# Editing a nanobody against a bacterial GntR C-terminal domain

The nanobody covers a mostly helical surface of a bacterial GntR C-terminal domain-containing protein. A helix near the end of the target's sequence offers glutamates and lysines interspersed with threonine, valine and leucine, and a helix near the beginning adds a largely nonpolar patch. All structures and binding outcomes here are computed, and none is a measurement.

Target sequence: MHWTKEVFVTPFKEDLMEVANLRVLLECHALKLSIDNGDTDWEGNLVSAHHKLSSMEQKMLSGDDSQKEDWKRYDWEFHLALIEACGSRNLISLHSVLYDKYLRYQMLMLTHRGQEAADEHKKMLEAALDRNVEAATKTLTVHIEKGLEHTLAAF

Starting nanobody: QVQLVESGGGLVQPGGSLRLSCAASGFDFSGTFMNWVRQPPGKGLEWVSDISGRGFRKTYVDSVEGRFTIIRDNDKKMVYLQMTSLKTEDTAVYYCAKDDGGGGIDDLDHEGQGTQVTVSS

Folding the sequences together gives this model.
Amino acid sequence: MHWTKEVFVTPFKEDLMEVANLRVLLECHALKLSIDNGDTDWEGNLVSAHHKLSSMEQKMLSGDDSQKEDWKRYDWEFHLALIEACGSRNLISLHSVLYDKYLRYQMLMLTHRGQEAADEHKKMLEAALDRNVEAATKTLTVHIEKGLEHTLAAF
Amino acid sequence: QVQLVESGGGLVQPGGSLRLSCAASGFDFSGTFMNWVRQPPGKGLEWVSDISGRGFRKTYVDSVEGRFTIIRDNDKKMVYLQMTSLKTEDTAVYYCAKDDGGGGIDDLDHEGQGTQVTVSS
């Protein structure tokens, strides 16, 4: 029972890195399309999704781990809301598969990035509402890559 | 204290190749977008390329796309610019710069001396 952790950790790290790389590729493209296409209803949905996520982030920062499933749902809903106006059901479907794999890794490691991630979510919202594709996609890239580094450090 | 030290420039013929290097210290290198910018003779700064902290995202100005490749090595805290198919209009002093998150050339912090690239017959 002593040989298991190092043998299993390396394949998980490689898969997680690939998933994160694919997330950057697909989600930045989808976010650009979403910002180009999104209307006032899209903006309202995005603000609502951010509010729910932000509320949950504050509870988790206070040490309330009982909220982990709600945080998982609101995090997913926020990232979905960002790309929801992209105009491609296949792109949204591929995102959903990759995001689910990524989140499972984060939950297995029992890690969340706290205030830094919350700040990134707020910055993504602000850039998206300003229709600033450059700032929005750069912030999303930083968000995914820092989340990867944080999760990898927990192995 | 942020330090950026560029090297690898030189004189090459049109169609030639060069690899520029940038040694970085004094900041969270692996968490920061890194950039190359250049200053042609008698002109202002032009943005050339950027690369995200993990290297998952790379972008290029249209005039160099397909000819230049930005690379980073986070263990060594190095950024490189591999240049091929060089043209006379690529003649410039090249600087690396860290990104302050604003998304424009005005938000780039370039503190090095740069490295001269001259493409001439």
């Amino acid at each position: 029972m002593h040989w298991t952790k190092e043998v299993f950790v390396t394949p998980f790290k490689e898969d997680l890195m690939e998933v994160a790389n694919l997330r950057v590729l697909l989600e930045c493209h989808a976010l650009k399309l979403s910002i180009d296409n999104g209307d006032t209803d899209w903006e309202g949905n995005l603000v609502s999704a951010h509010h729910k996520l932000s509320s949950m982030e504050q509870k988790m920062l206070s040490g309330d781990d009982s909220q982990k499933e709600d945080w998982k749902r609101y995090d997913w809903e926020f990232h979905l809301a960002l790309i929801e106006a992209c105009g491609s059901r296949n792109l949204i479907s591929l995102h959903s598969v990759l995001y689910d794999k990524y989140l499972r890794y984060q939950m297995l490691m029992l890690t969340h990035r706290g205030q830094e991630a919350a700040d990134e979510h707020k910055k993504m919202l602000e850039a998206a509402l300003d229709r600033n594709v450059e700032a929005a996609t750069k912030t999303l890239t930083v968000h995914i890559e820092k989340g990867l580094e944080h999760t990898l450090a927990a192995f | 204290q942020v330090q950026l030290v560029e090297s690898g420039g030189g004189l090459v013929q049109p169609g030639g190749s060069l690899r520029l290097s940038c040694a970085a210290s004094g900041f969270d290198f692996s968490g920061t977008f890194m950039n190359w910018v250049r200053q042609p003779p008698g002109k202002g700064l032009e943005w050339v390329s950027d690369i995200s902290g993990r290297g998952f995202r790379k972008t290029y100005v249209d005039s160099v796309e397909g000819r230049f490749t930005i690379i980073r090595d986070n263990d060594k805290k190095m950024v490189y610019l591999q240049m091929t198919s060089l043209k006379t209009e690529d003649t410039a002093v090249y600087y690396c710069a860290k990104d302050d998150g604003g998304g424009g050339i005005d938000d780039l912090d370039h503190e090095g001396q740069g490295t001269q690239v001259t493409v001439s017959s």

Numbering is sequential along each chain and follows no antibody scheme. At the start, binder Ser52 and the backbone of Gly53, Arg54 and Phe56 hydrogen-bond to target Glu145. Binder Asp50 and Asp99 form salt bridges with target Lys138, and binder Phe33 rests on target Lys138, Thr141 and Val142.

## R57K and G101L

Binder Arg57 forms a salt bridge with target Glu134, hydrogen-bonds to Thr137 and lies against Thr137, Lys138 and Thr141. Binder Gly101 only grazes target Lys123. The double mutant's affinity is estimated to be higher than that of the starting design, and it becomes the running best.

Lys57 keeps only the Thr141 contact, Leu101 packs against target Lys138 and Thr139, and binder Asp28 gains a salt bridge to target Lys146. The leucine's packing may outweigh the lost polar bonds, though the two edits are not separated here.

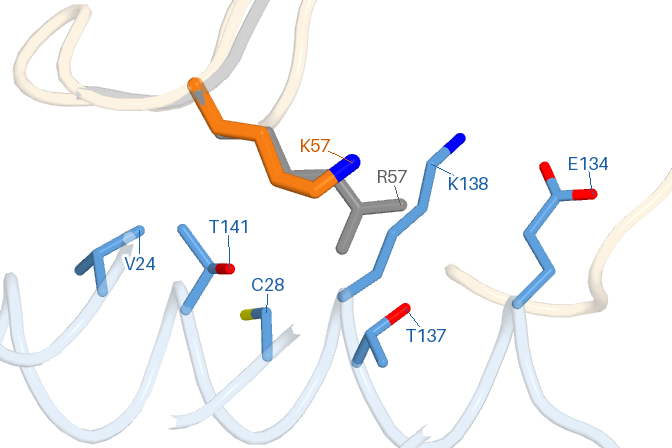
R57K with target Glu134, Thr137, Lys138 and Thr141, showing the old side chain in gray, the new one in orange and target residues in blue. Here and below, any dashes link polar atoms that lie close in one sampled model; the text goes by what most predictions agree on, which may be fewer bonds.

## R54F

Binder Arg54 lies against target Glu145 and Leu148, with its backbone bonded to Glu145. The predicted outcome for R54F is a gain of affinity, and the edit is carried forward.

Phe54 keeps those contacts and adds target Met17, Glu149 and Leu152. An aromatic ring probably suits this partly nonpolar patch better than a charged group does. Binder Ser30 gains a hydrogen bond to target Glu149, and binder Leu101 reaches target Val142. Binder Asp28 loses its salt bridge and sits near the like-charged Glu149.

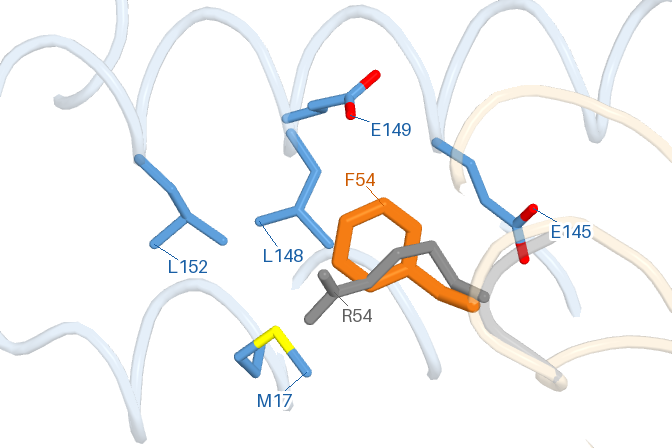
R54F with target Met17, Glu145, Leu148, Glu149 and Leu152.

## D28T

Binder Asp28 places its negative charge close to target Glu149. According to the prediction, D28T makes the binder worse at holding the target, so Asp28 stays.

Thr28 scarcely reaches Glu149. Removing the charge should ease repulsion, but it also rules out the salt bridge to target Lys146 seen earlier, which may matter more.

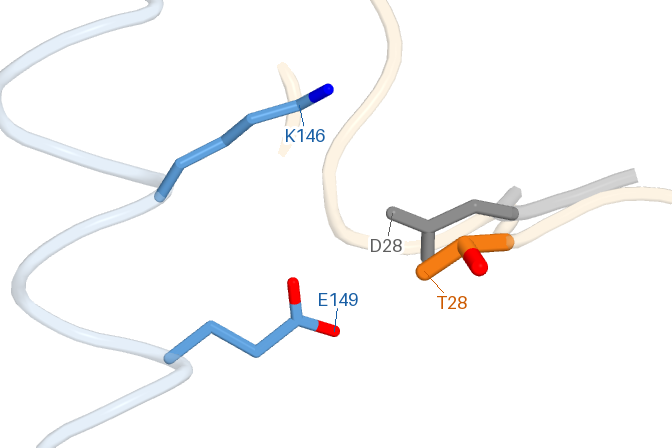
D28T with target Lys146 and Glu149.

## S52Y

Binder Ser52 hydrogen-bonds to target Glu145. The S52Y mutant's affinity is estimated to be far lower than that of the running best, and the edit is dropped.

Tyr52 presses against target Thr141, Val142 and Glu145 without making that bond. Binder Lys57 gains contacts with target Val24 and Cys28, but binder Ser30 loses target Glu149 and binder Phe33 loses target Thr141. The ring seems too bulky for this spot.

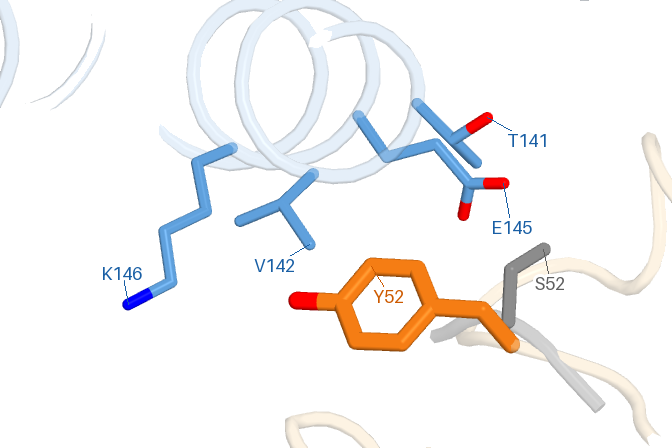
S52Y with target Thr141, Val142, Glu145 and Lys146.

## S52G and F56I

Binder Ser52 and the Phe56 backbone both bond to target Glu145, while Phe56 covers target Ala20, Asn21, Val24, Glu145 and Leu148. The predicted outcome for the pair is a large loss of affinity, and neither edit is kept.

The mutant cannot be placed reliably on the target, so its contacts are unknown. Losing the hydroxyl, losing the ring or both could be responsible.

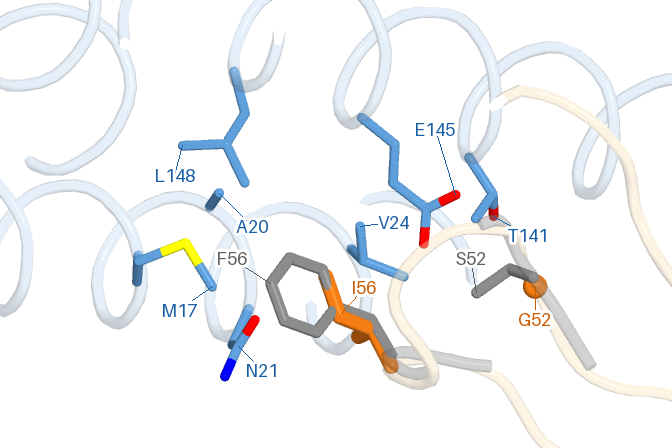
S52G and F56I with target Ala20, Asn21, Val24, Glu145 and Leu148.

## F56M

Binder Phe56 spans two target helices, touching Ala20, Asn21 and Val24 on one and Glu145 and Leu148 on the other. According to the prediction, F56M leaves the binder about as good at holding the target. The running best keeps Phe56.

Met56 retains the backbone bond and all the packing except that with Leu148. Binder Phe54 loses target Met17, while binder Asp28 regains target Lys146. A long, flexible hydrophobic chain apparently stands in for the ring.

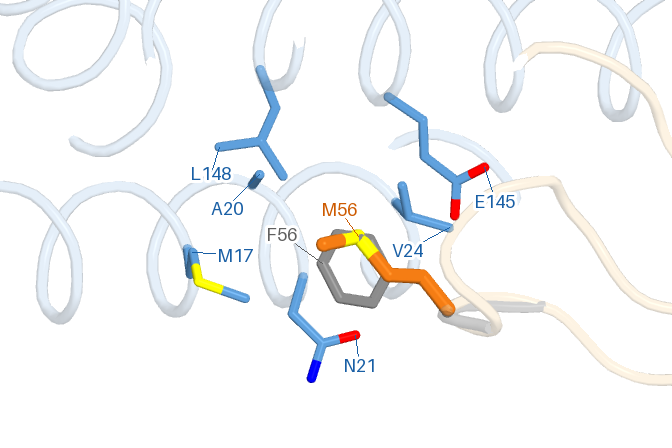
F56M with target Met17, Ala20, Asn21, Val24, Glu145 and Leu148.

## K57R

Binder Lys57 rests on target Thr141, and this edit restores the starting arginine. The mutant's affinity is estimated to be close to that of the running best, so Lys57 remains.

Arg57 recovers its salt bridge to target Glu134 and a hydrogen bond to Thr137, and binder Asp28 pairs with target Lys146. These bonds seem to add little, perhaps because water competes for them. The tie also suggests that G101L drives the first mutant's predicted gain.

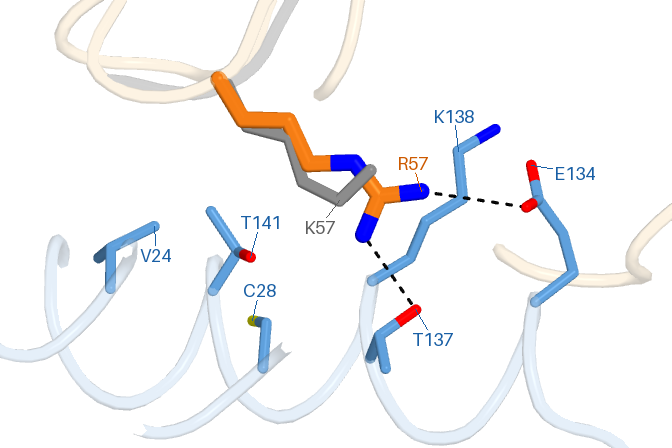
K57R with target Glu134, Thr137, Lys138 and Thr141.

## F56N

Binder Phe56 has several nonpolar partners, namely target Ala20, Val24 and Leu148. For F56N, the predicted outcome is a loss of affinity, and the edit is set aside.

Asn56 hydrogen-bonds to target Asn21 and Glu145 but gives up Ala20 and Leu148. The changes at binder Asp28 and Phe54 match those with methionine, so the likelier cause is the smaller, polar side chain itself.

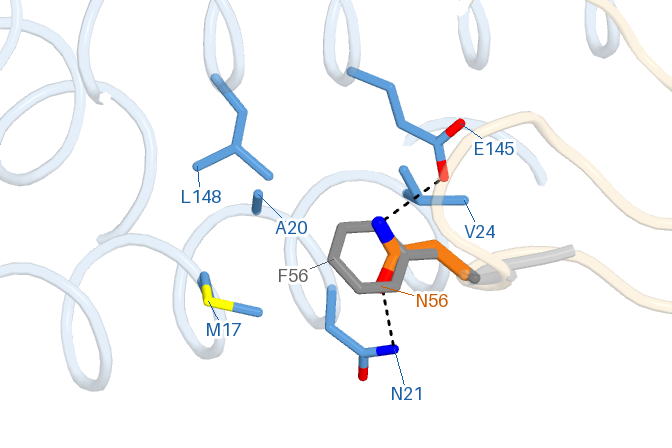
F56N with target Ala20, Asn21, Val24, Glu145 and Leu148.

## K57H and L101Y

Binder Lys57 touches target Thr141, and binder Leu101 sits on target Lys138 and Val142. According to the prediction, these edits make the binder worse at holding the target, and both are dropped.

His57 makes only glancing contacts, whereas Tyr101 keeps the leucine's partners and adds target Lys123 and Thr139. Weaker packing at 57 or a poorer fit of the tyrosine could explain the result.

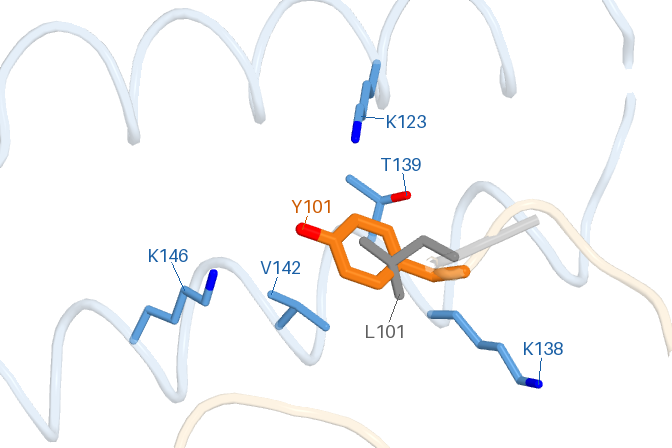
L101Y with target Lys123, Lys138, Thr139 and Val142.

## G55S and K58I

Binder Gly55 just brushes target Glu145, and binder Lys58 has no lasting contact with the target. This mutant's affinity is estimated to be higher than that of the running best, and both edits are carried forward.

Neither new residue engages the target more than before. Elsewhere, binder Asp28 pairs with target Lys146, binder Lys57 meets target Cys28, and binder Asp50 lies near the like-charged target Glu134. An indirect effect on loop shape is possible, but neither edit can be credited alone.

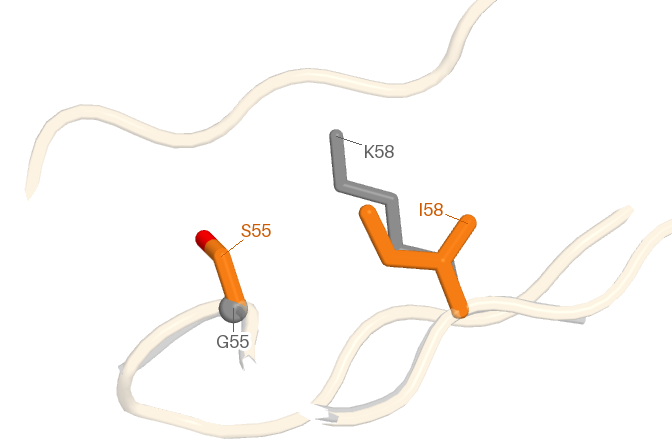
G55S and K58I, with no target residue near enough to be drawn.

## D100N

Binder Asp100 has only marginal contact with target Lys123. The predicted outcome for D100N is a gain of affinity, making this mutant the running best.

Asn100 is just as peripheral, but the backbone of binder Gly102 now hydrogen-bonds to target Asn132. Removing a charge from this acidic loop may let it settle against the target.

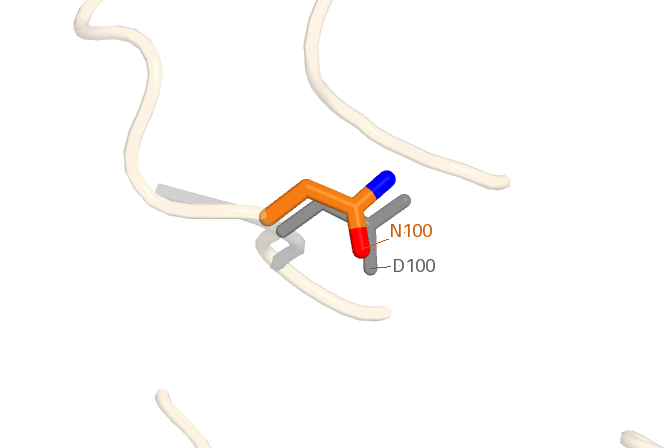
D100N, with no target residue near enough to be drawn.

## G102R and G103I

Binder Gly102 bonds through its backbone to target Asn132, and binder Gly103 skims target Asn132, Glu134 and Ala135. According to the prediction, the pair weakens the binder's hold on the target, so both glycines stay.

Arg102 finds no stable partner, the Asn132 bond is gone, and Ile103 lies against target Glu126. Larger side chains probably push the loop into another position.

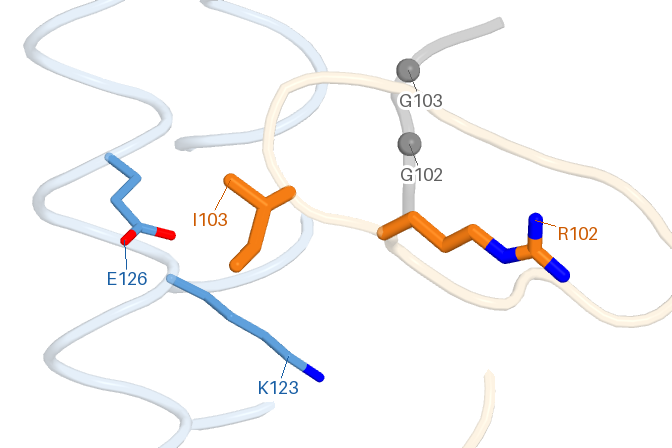
G102R and G103I with target Lys123 and Glu126, the old binder overlaid on the new pose.

## F56L and L101G

Binder Phe56 now covers target Met17, Ala20, Asn21, Val24, Glu145 and Leu148, while binder Leu101 rests on target Lys138 and Val142. The double mutant's affinity is estimated to be far below that of the running best, and it is discarded.

Leu56 and binder Phe54 both lose target Met17 and Leu148, and Gly101 merely grazes target Ala135. Thinner hydrophobic packing at two sites is the likely cause, with each edit's share unknown.

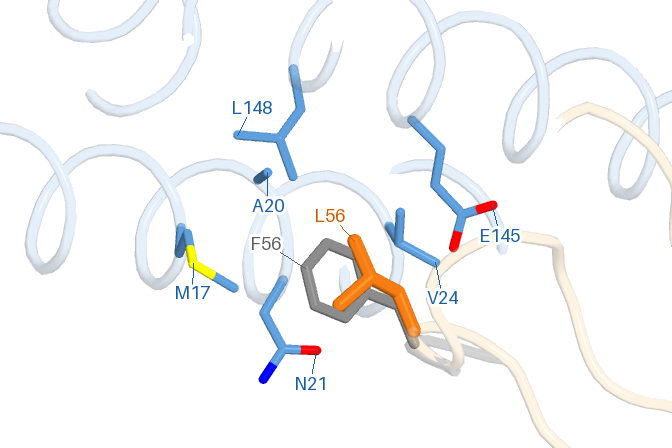
F56L with target Met17, Ala20, Asn21, Val24, Glu145 and Leu148.

## G103F

Binder Gly103 lightly touches target Asn132, Glu134 and Ala135. For G103F, the predicted outcome is a loss of affinity, and the glycine is retained.

Phe103 only brushes Asn132, and binder Gly102 loses its backbone bond to that residue. As in the mutant with isoleucine here, added bulk may disturb a loop shape that glycine allows.

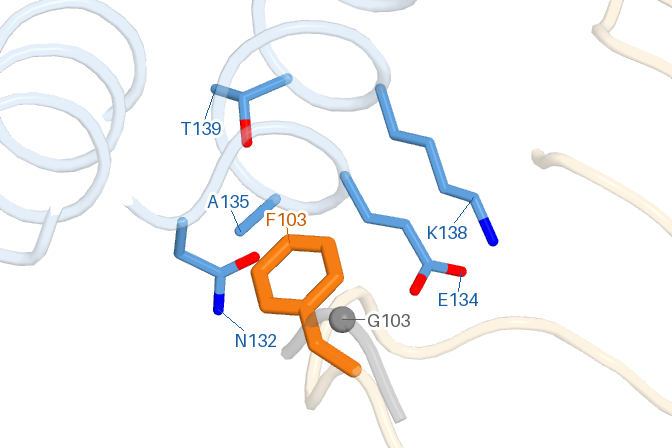
G103F with target Asn132, Glu134 and Ala135.

## S52R

The hydroxyl of binder Ser52 bonds to target Glu145. According to the prediction, S52R makes the binder much worse at holding the target, so Ser52 stays.

No trustworthy structure of the complex emerges. Arginine could in principle pair with glutamate, but the tyrosine result suggests that there is too little room.

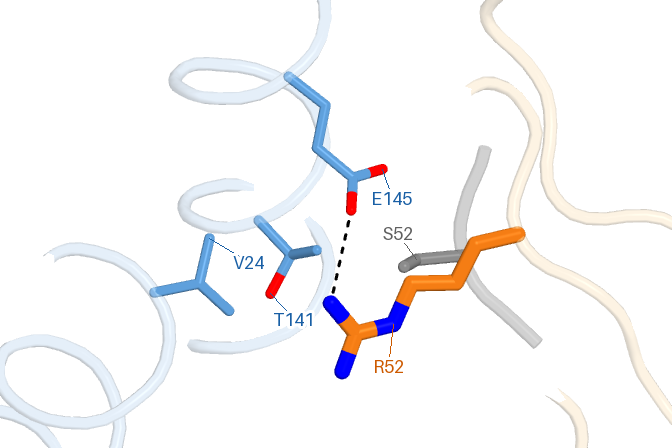
S52R with target Val24, Thr141 and Glu145.

## The final design

The overall best carries R54F, G55S, R57K, K58I, D100N and G101L. It is predicted to bind far better than the start, and its interface is modelled with confidence.

Final sequence: QVQLVESGGGLVQPGGSLRLSCAASGFDFSGTFMNWVRQPPGKGLEWVSDISGFSFKITYVDSVEGRFTIIRDNDKKMVYLQMTSLKTEDTAVYYCAKDNLGGGIDDLDHEGQGTQVTVSS

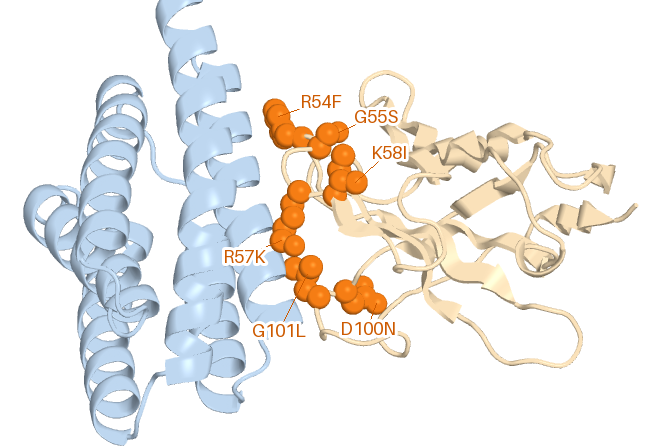
The final complex, with the target in pale blue, the binder in pale orange and side chains that differ from the start as orange spheres.

## What this target wants from a binder

The predictions favor a compact set of hydrogen bonds around target Glu145, supplied by binder Ser52 and the backbone at 53, 54 and 56. Every mutant lacking that serine shows a large predicted loss. Binder Phe33, Asp50 and Asp99 surround target Lys138, though no edit tests them.

Around this polar core, the predictions favor hydrophobic side chains on the binder: phenylalanine at 54, phenylalanine or methionine at 56, and probably leucine at 101. Lysine and arginine serve about equally at 57. Aspartate is preferred to threonine at 28, asparagine to aspartate at 100, and Ser55 with Ile58 to the original pair.

They disfavor bulk at binder position 52, a small polar residue at 56, and large side chains in place of the glycines at 102 and 103. Extra hydrogen bonds or salt bridges do not by themselves ensure a predicted gain, especially when they come at the expense of nonpolar packing.